Biochemist: A tyrosine flanked by greasy side chains marks this site on our target, a Staphylococcus pathogenicity island protein.

The target reads: MNKHKLKKEILNYIKNHKETSFVEIERIFEENGFDYKGDGAYTSGNHENVVFWLGWNEEAFDIVAELKHDGLIEMNICPPMYYLIDGKSLNLPIVKSKNIKTDHWLPVAFTAV

The starting 67-residue minibinder reads: SNLPERRVNGKKNPRVRALLGHLQVPKLSEAELRAEFDREAPEMSEEALARVLPTFRRLLAARRARQ

Co-folded model of the target and the binder:
């Protein structure tokens, strides 16, 4: 497994496709034969019930998190339609306010810094 | 701005494991996809619309061709 190669390929994709979704990154994993599926979650550091994405293993989420923590990409809110046109979504209510008490989906996309 | 995140392992967190059932691959009908687009489009920026419109048009055309 060549994690460095995947990180570079993902970064290059995001540089050329503003507001890249998790589903788009999954395609990059699939094209490289990388086993990304697992039982991990990517949630808000500010609120445990705010869920960005699900269903990746630790190594897969680490790739995206490392690019973000290295200051190479940013993660920002995006419309749910970005995911619906790509054919994947979370069956959770969308975050509409700060005062949620149950798990909600907040769709996000990545942009290169 | 750049949203802070936390990675959570489902093997050690039963709540996260239960969340995995919410990941879905919906196969929306033409009517459902159009209804969702009509609901969201007025609130989307011009840039966001430009991003989704080409794919949205292709999906509608593909569904029409099958009918």
């Amino acid at each position: 497994m060549n994690k460095h190669k995947l990180k570079k390929e993902i970064l290059n994709y995001i540089k050329n496709h503003k507001e890249t979704s998790f589903v788009e990154i999954e395609r990059i994993f699939e094209e490289n034969g990388f086993d990304y599926k697992g039982d991990g979650a990517y949630t808000s550091g500010n609120h445990e019930n705010v869920v960005f994405w699900l269903g990746w293993n630790e190594e897969a989420f680490d790739i995206v998190a490392e690019l973000k923590h290295d200051g190479l990409i940013e993660m920002n809110i995006c419309p749910p339609m970005y995911y619906l046109i790509d054919g994947k979504s979370l069956n959770l209510p969308i975050v509409k306010s700060k005062n949620i008490k149950t798990d909600h989906w907040l769709p996000v996309a990545f942009t290169a810094v | 701005s750049n949203l802070p995140e936390r990675r959570v392992n489902g093997k050690k967190n039963p709540r996260v494991r239960a969340l995995l059932g919410h990941l879905q691959v919906p196969k929306l009908s033409e009517a459902e996809l159009r209804a969702e687009f009509d609901r969201e489009a007025p609130e989307m920026s011009e840039e966001a619309l430009a991003r989704v419109l080409p794919t949205f048009r292709r999906l509608l055309a593909a569904r029409r061709a099958r009918q």

How do they meet?

Structural biologist: Every structure and binding outcome here is computed, not measured. The binder's strand pairs with target A41 and T43, its first helix covers target L54 and L92, and its other helices lie around that tyrosine, Y82. Each variant is compared with the parent sequence, the best design so far.

Biochemist: Would the binder with V8R and H22Q hold the target less well?

Structural biologist: No, it is predicted to bind about as well. On the strand, R8 keeps the backbone pairing with target A41 and adds a hydrogen bond to T43. In the first helix, Q22 bonds to the side chain of target N91, where histidine bonded to its backbone. Neither edit is kept.

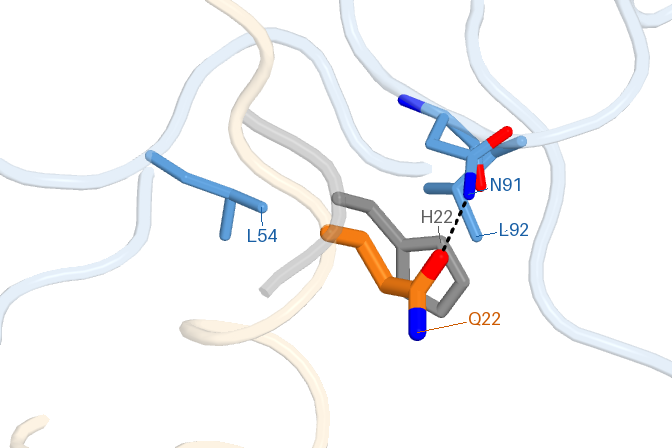
H22Q beside target L54, N91 and L92, with the old side chain gray, the new orange and target residues blue. The close-ups each come from a single predicted structure, whose polar contacts are dashed; some don't hold up in repeat predictions, and the text doesn't count them.

Biochemist: How do R15P and H22Q affect the bound state?

Structural biologist: It is predicted to be destabilised, with no reliable pose. Binder R15 formed a salt bridge with target D103 and bonded to the E48 backbone. Proline can do neither, and may distort the first helix.

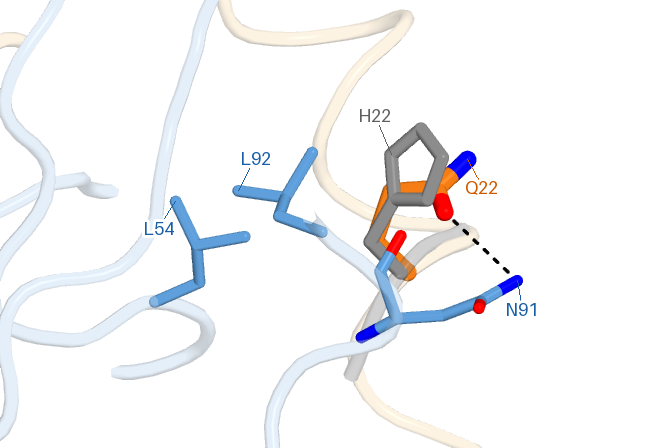
H22Q with target L54, N91 and L92.

Biochemist: Is binding lost with Q24M and L59F?

Structural biologist: Yes, predicted binding declines. The binder's loop residue Q24 rested on target N91, and its third-helix L59 on target I85. Lost polarity or added bulk could be responsible, but the new arrangement is uncertain.

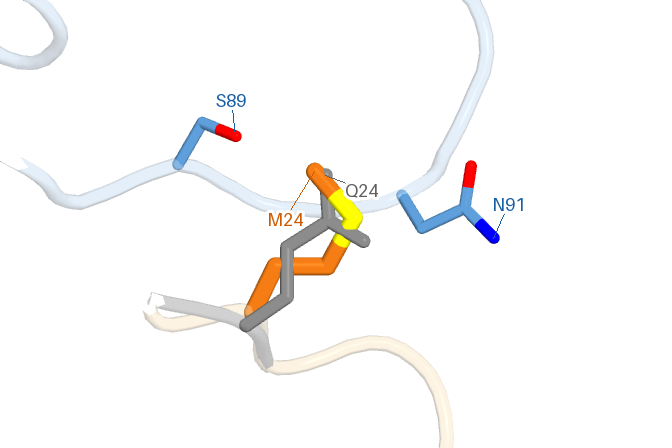
Q24M with target S89 and N91.

Biochemist: Is the variant with V8Q and V25T a stronger binder?

Structural biologist: Yes, stronger as modelled, and it becomes the parent sequence. Q8 adds a hydrogen bond to target T43, while T25, in the loop, stays against target K88 and bonds to the S89 backbone. Valine's side chain offers no such bonds. Still, R8 also reached target T43 without a gain, so neither edit earns sole credit.

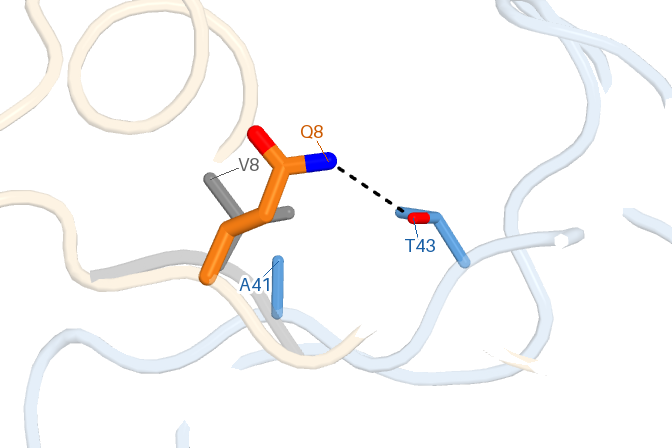
V8Q with target A41 and T43.

Biochemist: Would adding H22Q and F37D weaken binding?

Structural biologist: No, predicted binding is far better, and both edits carry forward. Q22 again bonds to target N91. In the second helix, F37 lay against target M81, which aspartate hardly reaches. Elsewhere, binder R15 gains a salt bridge to target E48, and binder L19 and L23 regain target L92 and W53. These contacts don't readily explain so large a gain.

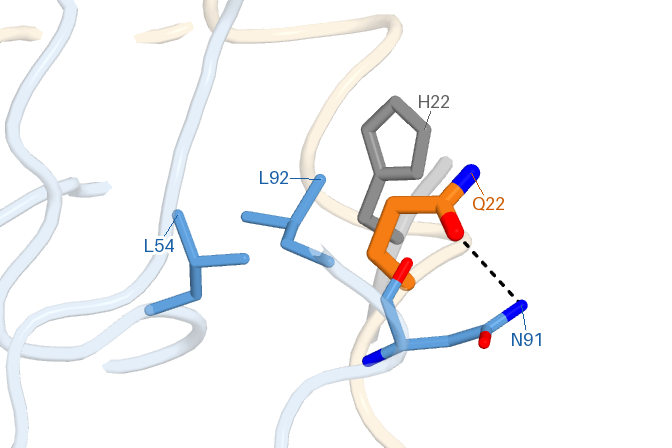
H22Q near target L54, N91 and L92.

Biochemist: What do L19M and L28I do to the bound state?

Structural biologist: The model has it greatly destabilised, with no settled placement. Binder L19 sat against target L54, L92 and D103, and the binder's loop residue L28 against target L84. Both replacements remain hydrophobic, suggesting that shape matters at one or both positions.

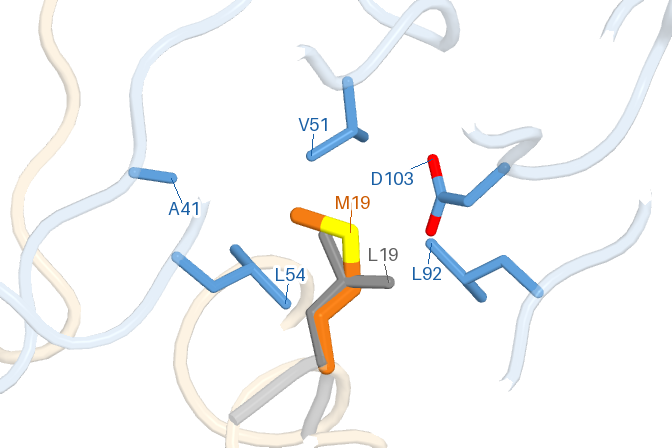
L19M with target L54, L92 and D103.

Biochemist: Do S1E and R6E cost binding?

Structural biologist: Yes, computed binding falls sharply, leaving the pose unclear. Binder S1 only grazed target E74 and N76, while binder R6 paired with target T43 and bonded to the G45 backbone. The new glutamates might be repelled by target E74 and E48.

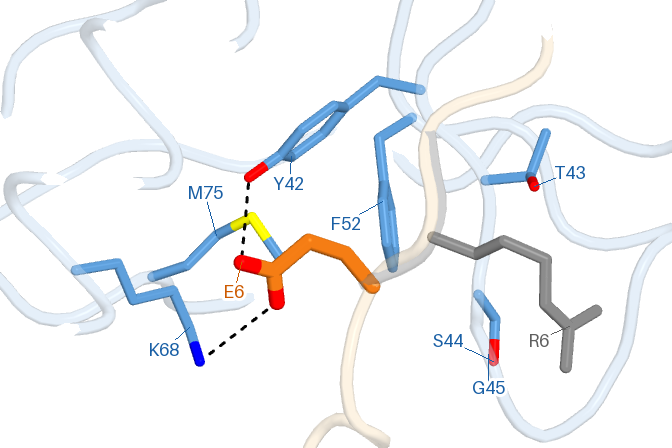
R6E with target T43, S44 and G45.

Biochemist: Do K11Y and R66W make a stronger binder?

Structural biologist: No, a far weaker one is predicted, without a dependable structure. The binder's loop residue K11 scarcely met target D39, but its third-helix R66 formed a salt bridge with target D86. Losing that charge pair is a plausible cause.

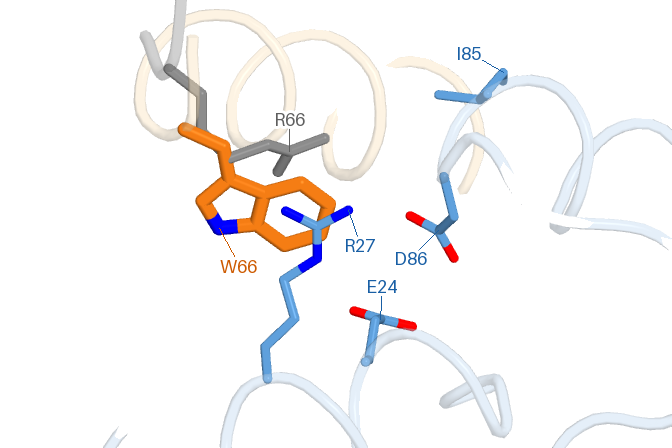
R66W with target R27 and D86.

Biochemist: Would the variant with L19S and Q22V bind less well than the parent sequence?

Structural biologist: Yes, far less well in the prediction, which cannot place it reliably. Serine is probably too small and polar to cover target L54 and L92, and valine cannot reproduce glutamine's side-chain bond to target N91.

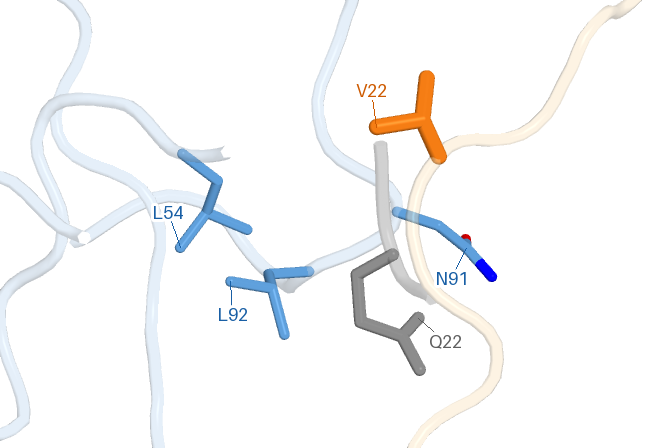
Q22V laid onto the earlier design's pose, with target L54, N91 and L92.

Biochemist: How would you characterise the impact of L23V and F56Y?

Structural biologist: The modelled bound state is stabilised, and both edits join the parent sequence. In the loop, V23 keeps target L90 and trades W53 for L54 and K88. In the third helix, Y56 keeps target M81 and Y82 and trades P79 for I85. Either may fit its hydrophobic patch better, although binder T25 loses its packing against target K88.

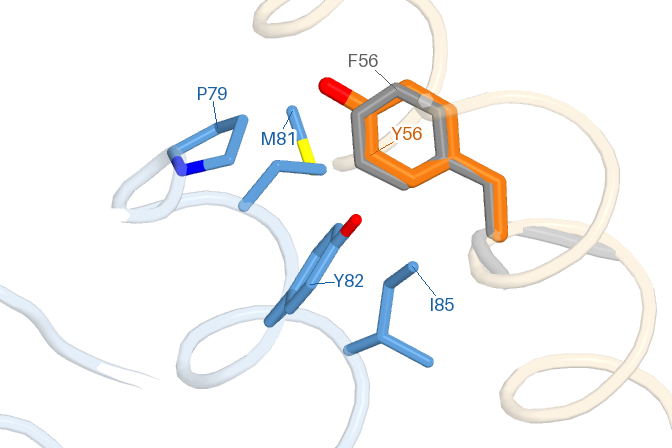
F56Y with target P79, M81, Y82 and I85.

Biochemist: Is binding lost with E36I and R51F?

Structural biologist: Yes, a steep decline is predicted. In the second helix, E36 leaned on target L84, which isoleucine only brushes. In the third, R51 formed a salt bridge with target E19, whereas phenylalanine finds no lasting partner. Binder R58 also loses its bond to target Y13, so this edge seems to need polar partners.

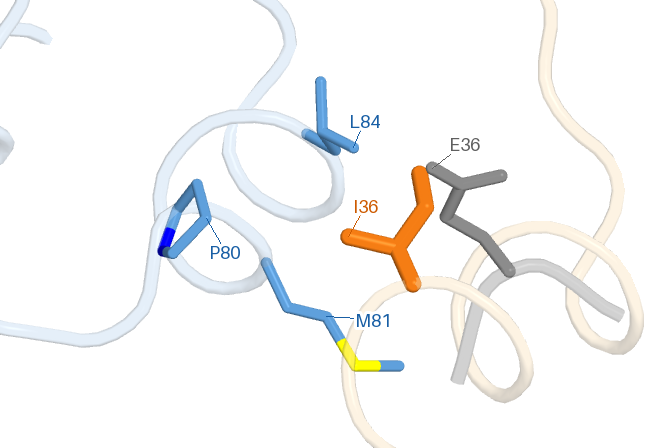
E36I with target P80, M81 and L84.

Biochemist: Is the variant with R6S and T55A stronger?

Structural biologist: No, it is computed to be far weaker, with an uncertain pose. Serine probably cannot reach target G45 as arginine did. Binder T55, in the third helix, touched target Y82 and bonded to E19 through a hydroxyl that alanine lacks.

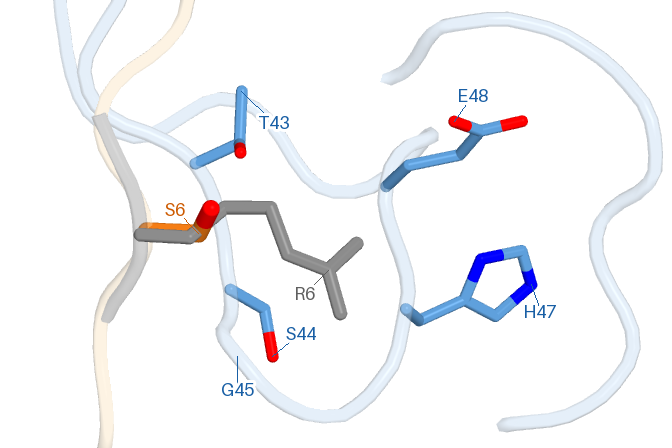
R6S with target T43, G45 and E48.

Biochemist: Would L19F with R63W bind less well?

Structural biologist: Yes, predicted binding is far poorer, and no clear pose emerges. Phenylalanine may crowd target L54 and L92, while tryptophan may forfeit the bond from the binder's third-helix R63 to the backbone of target I85.

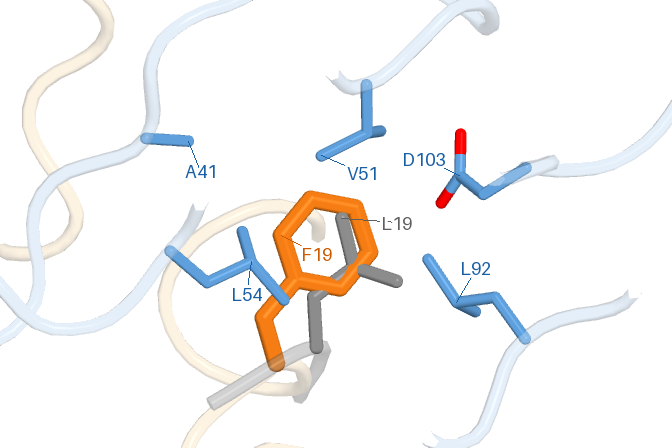
L19F with target L54, L92 and D103.

Biochemist: How does the bound state respond to E5D and Q22S?

Structural biologist: Its predicted stability is essentially unaltered, so the parent sequence stays. On the strand, D5 keeps the salt bridge to target K68, loses F52 and gains hydrogen bonds to Y42 and H69. S22 loses the side-chain bond to target N91 but retains the backbone bond and packing, which may suffice.

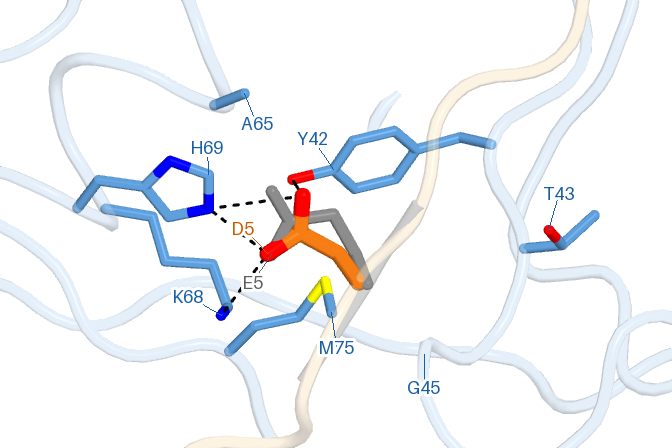
E5D with target Y42, K68 and H69.

Biochemist: Does binding suffer with S1E and R66E?

Structural biologist: Yes, severely in the model, which finds no trustworthy arrangement. Binder S1 made little contact. Reversing binder R66's charge could ease repulsion from target R27, but would turn the salt bridge with target D86 into a repulsion, perhaps the greater cost.

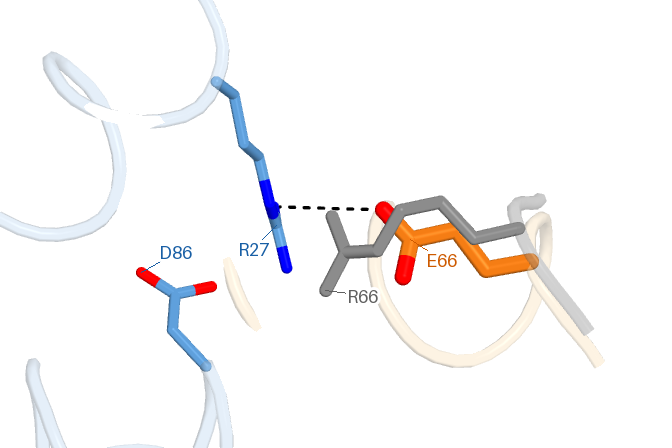
R66E with target R27 and D86.

Biochemist: Do N2T and L59V strengthen binding?

Structural biologist: No, it is expected to be far weaker, and the pose is unresolved. The binder's N2, in the opening loop, touched target E74 and bonded to the M75 backbone. Its L59 nestled among target E24, Y82 and I85. The beta-branched replacements may fall short of those partners.

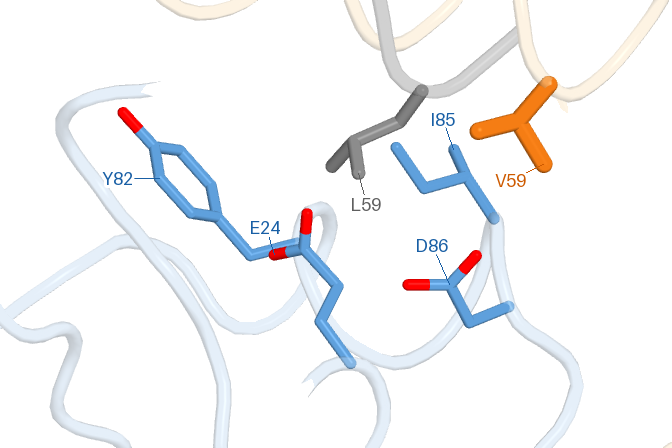
L59V with target E24, Y82 and I85.

Biochemist: Would Q8R with T55A bind less well than the parent sequence?

Structural biologist: Yes, far less well by prediction, with no convincing pose. Binder Q8 bonded to target T43, but arginine managed that in an earlier variant. Suspicion therefore falls on losing binder T55's bond to target E19, though T55A never appears alone.

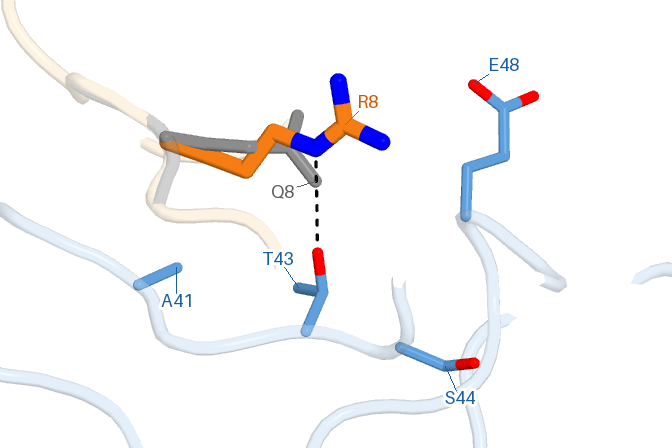
Q8R with target A41 and T43.

Biochemist: Which design is best overall?

Structural biologist: The one carrying V8Q, H22Q, L23V, V25T, F37D and F56Y, predicted to bind far better than the start.

Its sequence is: SNLPERRQNGKKNPRVRALLGQVQTPKLSEAELRAEDDREAPEMSEEALARVLPTYRRLLAARRARQ

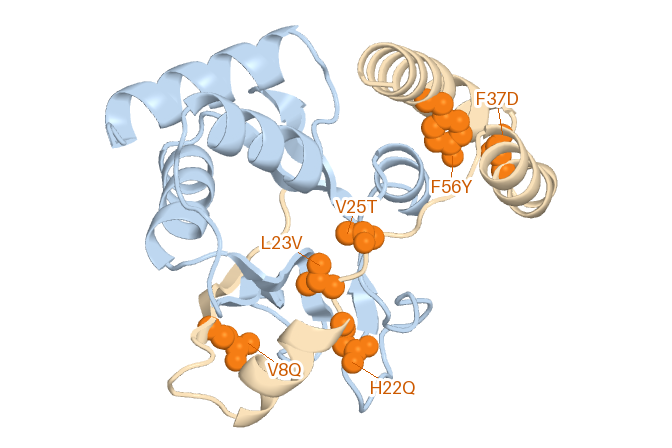
The final complex, with the target pale blue, the binder pale orange and side chains that differ from the start as orange spheres.

Biochemist: So what does this target want from a binder?

Structural biologist: The predictions favor a strand paired with target A41 and T43, with an acid at binder position 5 for target K68, arginine at 6 and glutamine at 8. They favor leucine at binder position 19 and valine at 23 against target L54, with a polar residue at 22 beside target N91.

Along the third helix, they favor binder Y56 and L59 covering target Y82 and I85, bordered by polar partners: binder R51 and T55 for target E19, and binder R66 for target D86. Because edits come in pairs, individual roles remain inferences, but the predictions argue against reshaping binder L19 or L59, putting proline in the first helix, or removing those arginines or binder T55's hydroxyl.